A tryptophan stands on a helix of the PaaI acyl-coenzyme A thioesterase from Cytophagales, its broad ring available for a binder to pack against. Nearby lie leucines, phenylalanines, a second tryptophan and several positively charged side chains. Here an 84-residue minibinder is mutated against that surface, and each variant is compared with the reference, meaning the best design so far. All structures and outcomes come from computational predictions of the interface, not from measurements.

Target sequence: MTLSPLQERYRKRMLNVWLFRLFLLFKIPLGWASGMKVIELESDHATTTVAHRWLNQNPFRSMYFAVMAMAAELSTGAIALMAIEGVKPSIASIIVGMDGEFLKRATTRVKFTCADGDKVFGAVEKCMDSGESETVKLRTEGKTADGTIVAVFHFTWSFKQRKT

Starting binder: QSLEELFFELAFDALLDLDDDDDDGDEEKAAELELVAFALFRKMMRSGKATEESFRALAEAFVSSIRSGDLDALEALFEDIDDD

Here is the predicted structure of the unmutated complex.
Amino acid sequence: MTLSPLQERYRKRMLNVWLFRLFLLFKIPLGWASGMKVIELESDHATTTVAHRWLNQNPFRSMYFAVMAMAAELSTGAIALMAIEGVKPSIASIIVGMDGEFLKRATTRVKFTCADGDKVFGAVEKCMDSGESETVKLRTEGKTADGTIVAVFHFTWSFKQRKT
Amino acid sequence: QSLEELFFELAFDALLDLDDDDDDGDEEKAAELELVAFALFRKMMRSGKATEESFRALAEAFVSSIRSGDLDALEALFEDIDDD
């Protein structure tokens, strides 16, 4: 899958830690405080990460579920926003649903990987071609460094052509 | 275009070629640099000194502070704003 020049620019911006940190501070300050970042972003997958640390823990010293949810959402949203970057007609996107399961305590850094990029780009293409709203349910899996799956989330993204 | 959007475009241009530090660096220092830059942005907005030139200077001072690992460039810019 070949990204457009505008999508590649978006990809580079998301992967640059300093640019992304400034974006978070200005637009999503809770995300900035969490230290979450994008470490992989390709047309077919994205990986985000968040450290287990004082700001990110719950009263039981496990990773706070909302911090995991933010990093998990970002792994799906990074692809979704990349896919609509610069497309014609212009497309808006929004999350319309989420679910999550917590399988193990997370007491170390967690990485969330969404490997549903083809579904995202397919949904955007259908939205551009048909003019109808399209939804796609994306799965993202949180793992610690030893490969243990600690959480699984699904985020349902809706795409709709913008009124010009 | 809003003044905030103008600053983001100038900052993005200044930061595009900056290498990422894969070892996570000193996160406390990075956060401090980011917060000082944000405080300067807000001060420029409140003081009526928010222009393309001042935002470019802010972006350059931020990049300089990242490369040096200290706040000197940002602090110098802060004092220039306060000289009124």

## Variant 1: Glu34→Met and Phe41→Arg

Both mutations fall on the binder's second helix. Glu34 packs against target Trp18 and Arg21, forms a salt bridge with that arginine and hydrogen-bonds to target Trp32. Phe41 rests on target Phe26.

With these mutations in place, the binder is predicted to bind far worse. No reliable pose emerges. Methionine cannot form the salt bridge, and arginine brings charge to a hydrophobic contact, so either could be responsible.

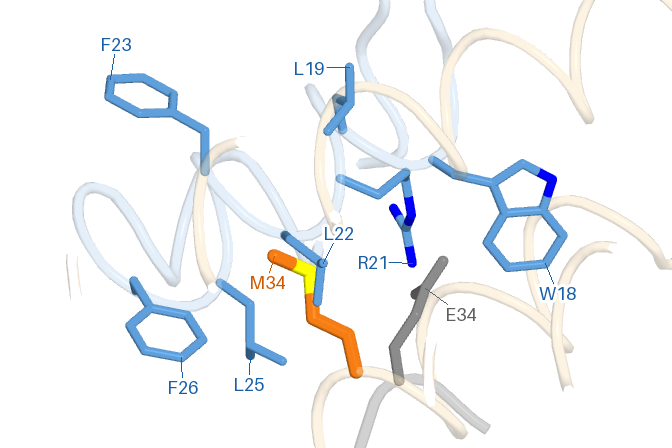
Glu34→Met laid onto the earlier pose near target Trp18, Arg21 and Leu22, with the old side chain gray, the new one orange and target residues blue. Dashes in these pictures mark polar contacts in a single prediction; the description keeps to bonds found in a majority of the models.

## Variant 2: Ile66→Leu

Ile66, on the binder's third helix, packs against target Trp18.

For the binder carrying leucine, predicted association is disfavored relative to the reference. Leu66 still touches the ring, but binder Glu34 and Phe62 lose their contacts with it. Moving a branch along the side chain apparently unsettles the surrounding packing.

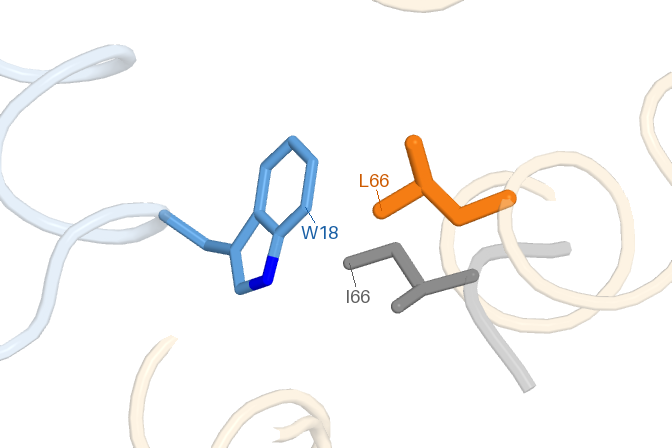
Ile66→Leu beside target Trp18.

## Variant 3: Glu9→Arg, Phe12→Met and Glu27→Gln

On the binder's first helix, Glu9 pairs with target Arg9 and Arg13, while Phe12 lies against target Arg13 and Leu19. Glu27, on the second helix, only grazes target Arg53 and Arg109.

Against the reference, this trio likely loses on predicted binding. Its placement is too uncertain to read contacts from. A positive charge facing two arginines is a reasonable suspect, though the three effects cannot be separated.

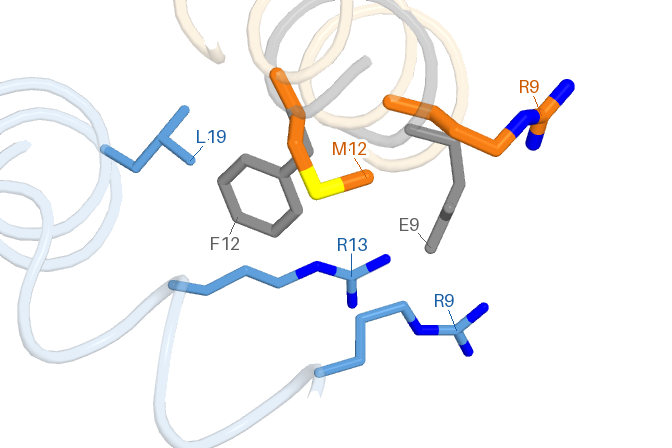
Phe12→Met and Glu9→Arg with target Arg9, Arg13 and Leu19.

## Variant 4: Glu4→Leu and Glu34→Leu

Binder Glu4, on the first helix, packs on target Phe26 and pairs with target Lys27. Glu34 holds the polar links to target Arg21 and Trp32.

The double mutation, compared with the reference, is predicted to reduce affinity sharply. The complex has no dependable pose. Two salt bridges are removed at once, and extra hydrophobic surface seems a poor substitute.

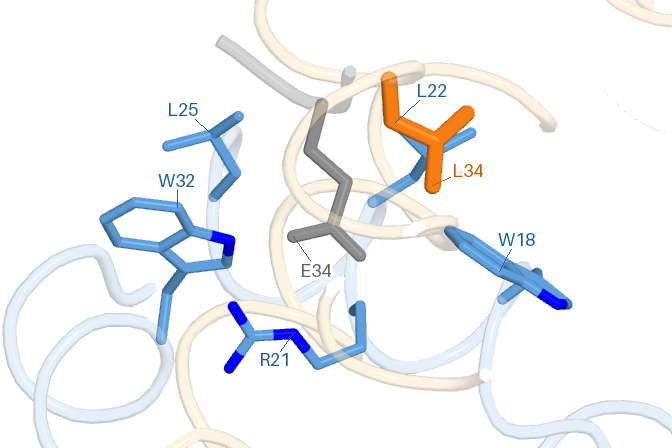
Glu34→Leu laid onto the earlier pose near target Trp18, Arg21 and Trp32.

## Variant 5: Gly25→Val

Gly25 sits in the loop between the binder's first two helices and makes no consistent contact with the target.

With valine in place, modelled binding is about the same. Val25 brushes target Val17 and Trp18, perhaps too lightly to matter. The starting design remains the reference.

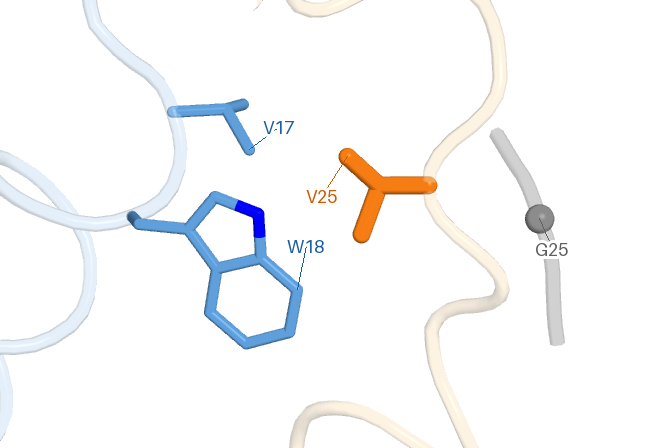
Gly25→Val near target Val17 and Trp18.

## Variant 6: Glu27→Asp, Leu35→Glu and Phe41→Glu

Along the binder's second helix, Glu27 skims target Arg53 and Arg109, Leu35 packs on target Trp32, and Phe41 meets target Phe26.

For the binder carrying all three mutations, predicted association is strongly disfavored. No trustworthy arrangement is found. Two hydrophobic contacts with aromatic rings have been traded for carboxylates, which are costly to bury and may explain the loss.

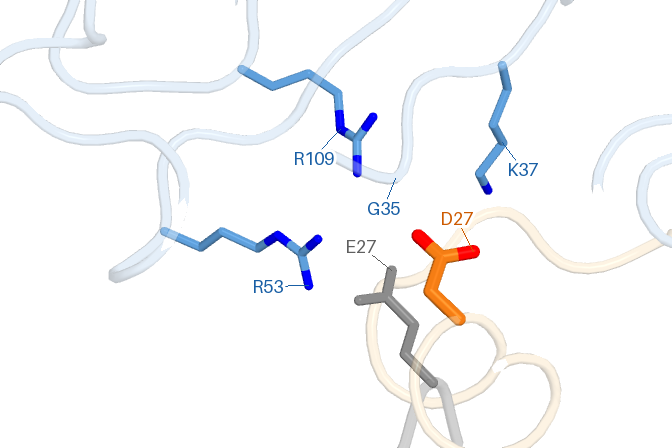
Glu27→Asp with target Lys37, Arg53 and Arg109.

## Variant 7: Leu18→Phe, Glu34→Tyr and Leu35→Trp

Binder Leu18, in the loop, touches target Trp18. Glu34 engages target Trp18, Arg21 and Trp32, and Leu35 also leans on that last ring.

Against the reference, these three aromatics lose heavily on predicted binding. The pose is unresolved, and crowding is one possible cause. This is also another steep loss that includes removing the negative charge at binder position 34, although always alongside other mutations.

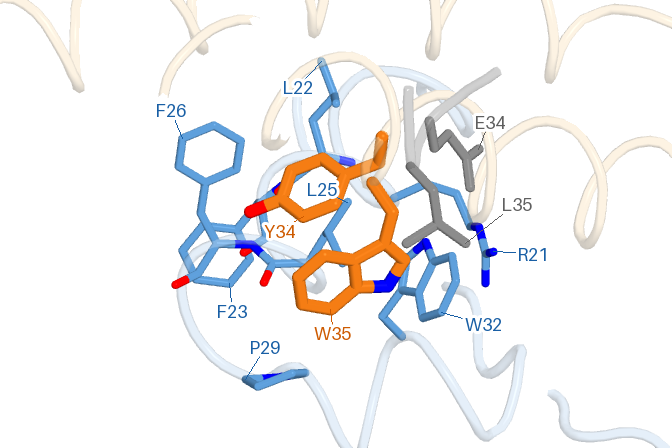
Glu34→Tyr and Leu35→Trp laid onto the earlier pose near target Arg21, Leu25 and Trp32.

## Variant 8: Gly25→Val and Glu34→Asp

The loop mutation returns at binder Gly25, which has no regular target partner. It comes with a one-carbon shortening of Glu34, the acid linked to target Arg21 and Trp32.

This pair, compared with the reference, is predicted to enhance affinity. Asp34 keeps both the salt bridge and the hydrogen bond. It no longer packs on target Trp18, but binder Val25 and Leu33 now do.

Since Val25 alone was neutral, the gain probably comes from aspartate or from the combination. A shorter acid may let its neighbors settle closer to the ring. Both mutations carry forward in the new reference.

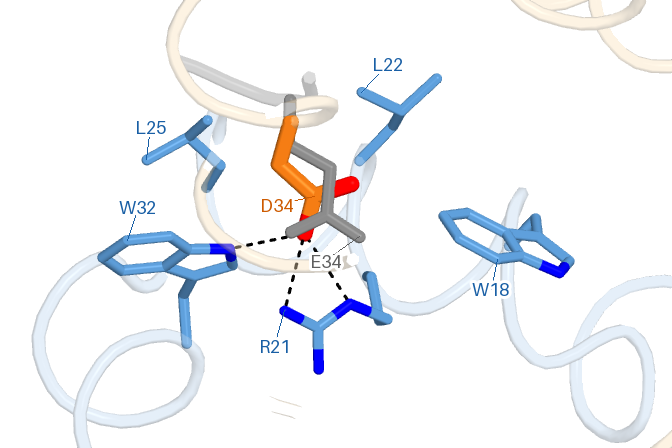
Glu34→Asp among target Trp18, Arg21, Leu22, Leu25 and Trp32.

## Variant 9: Phe12→Glu

In the reference, Phe12 on the binder's first helix packs against target Arg9, Arg13 and Leu19.

With glutamate in place, the binder is expected to bind better. Glu12 retains that packing and adds a salt bridge to target Arg9. Nearby, binder Asp13 pairs with the same arginine, Leu15 gains a backbone hydrogen bond to target Asn16, and Leu16 reaches target Lys12. Binder Glu9 gives up its salt bridges, and Phe8 loses contact with target Leu19.

Glutamate plausibly suits this mixed patch because its carbon stem can pack while its tip meets a positive charge. This variant becomes the reference.

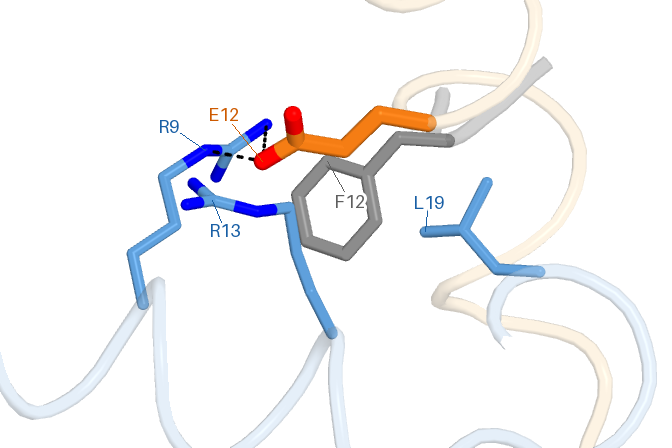
Phe12→Glu facing target Arg9, Arg13 and Leu19.

## Variant 10: Ala11→Leu, Phe38→Leu and Ser68→Thr

Ala11, on the binder's first helix, hardly reaches target Leu19. Phe38, on the second, covers target Leu25 and Phe26. Ser68, on the third, has no lasting target contact.

For the binder carrying these mutations, predicted association is favored over the reference. Leu11 packs on target Leu19 and Leu22, Leu38 keeps both partners, and Thr68 stays out of the interface. Binder Asp34 gains contact with target Leu22, while binder Leu16 loses target Leu19.

Growing one side chain and trimming another may improve the hydrophobic fit, but no mutation can be credited individually. All three join the reference.

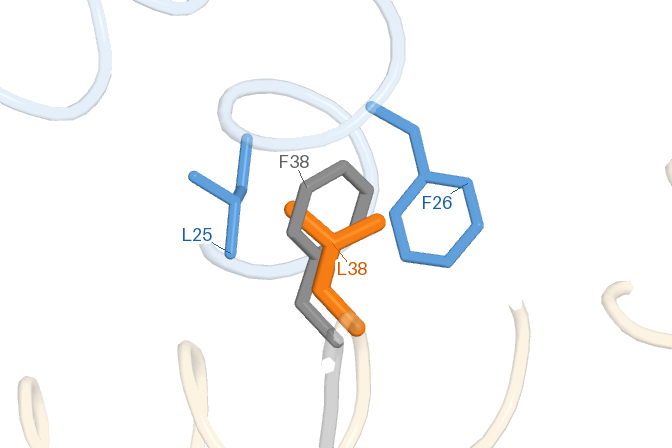
Phe38→Leu against target Leu25 and Phe26.

## Variant 11: Ile66→Tyr

Binder Ile66 still rests on target Trp18.

Against the reference, tyrosine likely loses on predicted binding. Tyr66 both packs on the tryptophan and hydrogen-bonds to it, so the contacts alone do not explain the decline. With leucine also faring worse, this position may depend on isoleucine's particular shape.

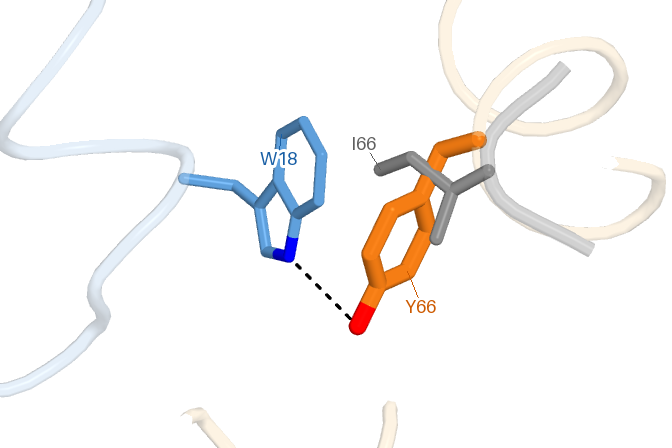
Ile66→Tyr beside target Trp18.

## Variant 12: Asp20→Asn

Asp20, in the binder's loop, lies against target Asn16.

Asparagine, compared with the reference, is predicted to preserve affinity. Asn20 instead hydrogen-bonds to the backbone of target Leu15. The even trade suggests that charge matters little here, and the reference keeps aspartate.

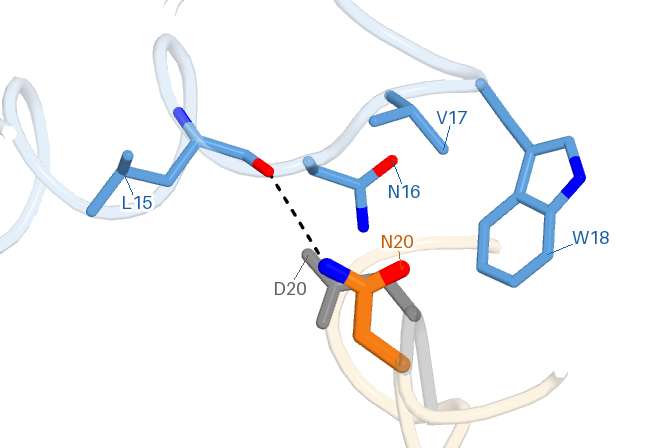
Asp20→Asn near target Leu15, Asn16, Val17 and Trp18.

## Variant 13: Phe55→Leu and Phe62→Tyr

On the binder's third helix, Phe55 makes no steady contact with the target, while Phe62 packs on target Trp18 and Leu22.

With both mutations in place, computed binding is about the same. Leu55 remains uninvolved, and Tyr62 keeps both partners, as might be expected of a similar ring. Binder Asp13, Leu15 and Leu16 lose their respective links to target Arg9, Asn16 and Lys12 without an evident net cost. Neither mutation is kept.

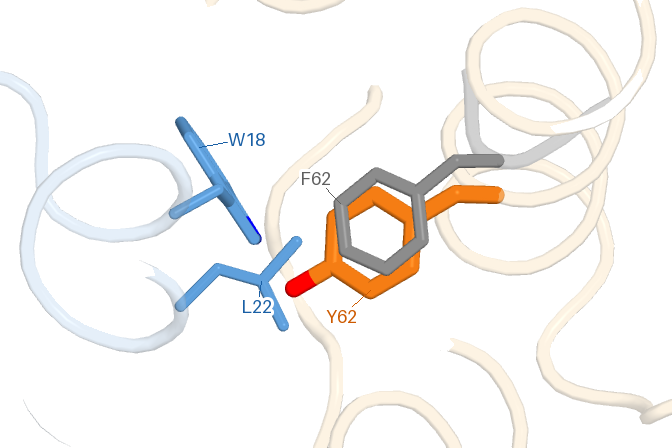
Phe62→Tyr against target Trp18 and Leu22.

## Variant 14: Phe62→Tyr

Here binder Phe62, the ring against target Trp18 and Leu22, is mutated alone.

For the binder carrying tyrosine, predicted association is on par with the reference. Tyr62 keeps the packing and adds a hydrogen bond to target Arg21, but the same three first-helix links disappear. Gains and losses may cancel, and phenylalanine stays.

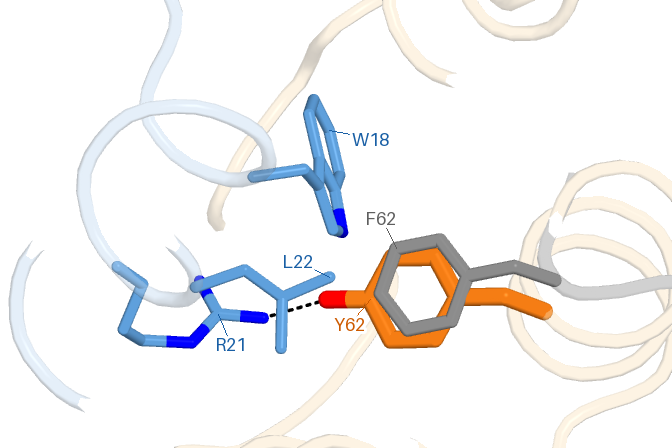
Phe62→Tyr with target Trp18, Arg21 and Leu22.

## Variant 15: Glu9→Asp, Ala31→Arg and Phe62→Tyr

Binder Glu9 now has no stable target partner. Ala31, on the second helix, touches target Trp32, and Phe62 meets target Trp18 and Leu22.

Against the reference, this trio likely ties on predicted binding. Asp9 pairs with target Arg9 and Arg13, and Tyr62 again hydrogen-bonds to target Arg21. Arg31 packs on target Trp32 and hydrogen-bonds to the backbone there and at Ala33, but sits near the like charge of target Arg53.

Binder Phe7 and Ala37 gain contact with target Leu22 as Leu11 loses it, and the Asp13 salt bridge and Leu15 backbone bond drop out. Repulsion and lost contacts may offset the new bonds. The reference is unchanged.

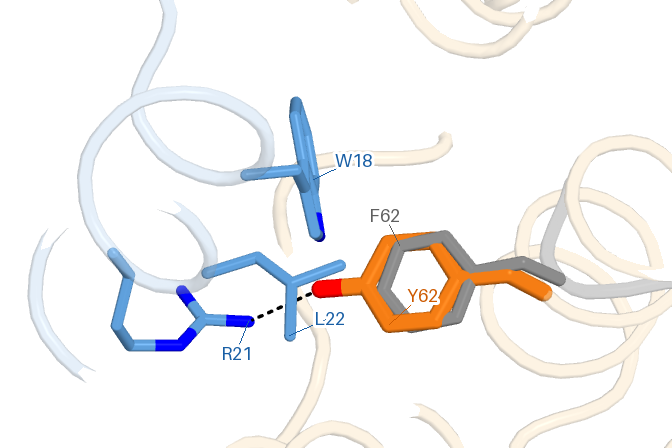
Phe62→Tyr in the triple variant, with target Trp18, Arg21 and Leu22.

## What this target wants from a binder

The best design overall is variant 10, carrying Ala11→Leu, Phe12→Glu, Gly25→Val, Glu34→Asp, Phe38→Leu and Ser68→Thr. It is predicted to bind far better than the start, with a confidently modelled interface.

Final binder: QSLEELFFELLEDALLDLDDDDDDVDEEKAAELDLVALALFRKMMRSGKATEESFRALAEAFVSSIRTGDLDALEALFEDIDDD

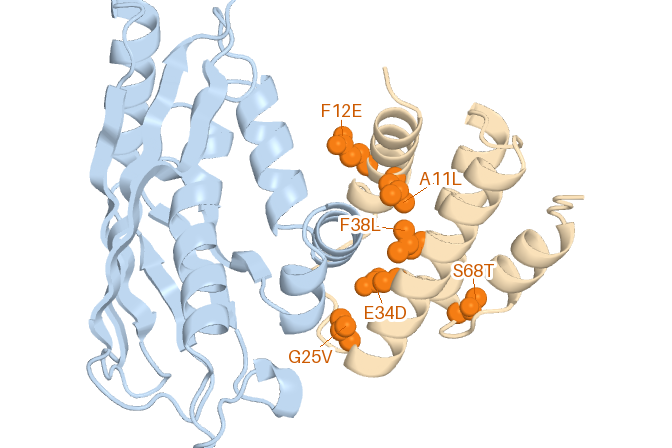
The final complex, with the target pale blue, the binder pale orange and the side chains that differ from the start as orange spheres.

The predictions favor closely fitted hydrophobic side chains over the center of the site. Binder Leu15, Ala30, Leu33, Phe62 and Ile66 surround target Trp18. Position 66 does best as isoleucine among the residues tried, while position 62 also accepts tyrosine. Binder Phe7, Phe8, Leu11, Leu38 and Phe41 cover the strip of target Leu19, Leu22, Phe23, Leu25 and Phe26, and binder Ala31 and Leu35 meet target Trp32.

They also favor acids opposite the target's positive charges. Binder Asp34 links target Arg21 and Trp32, binder Glu12 pairs with target Arg9 and Arg13 in the final model, and binder Glu4 meets target Lys27.

The mutations to avoid, judging from variants with several at once, are those that remove the acid at binder position 34, put charge at 35 or 41, or point an arginine at the target's arginine pair. An added hydrogen bond does not by itself promise better predicted binding, so check what happens to the contacts around it.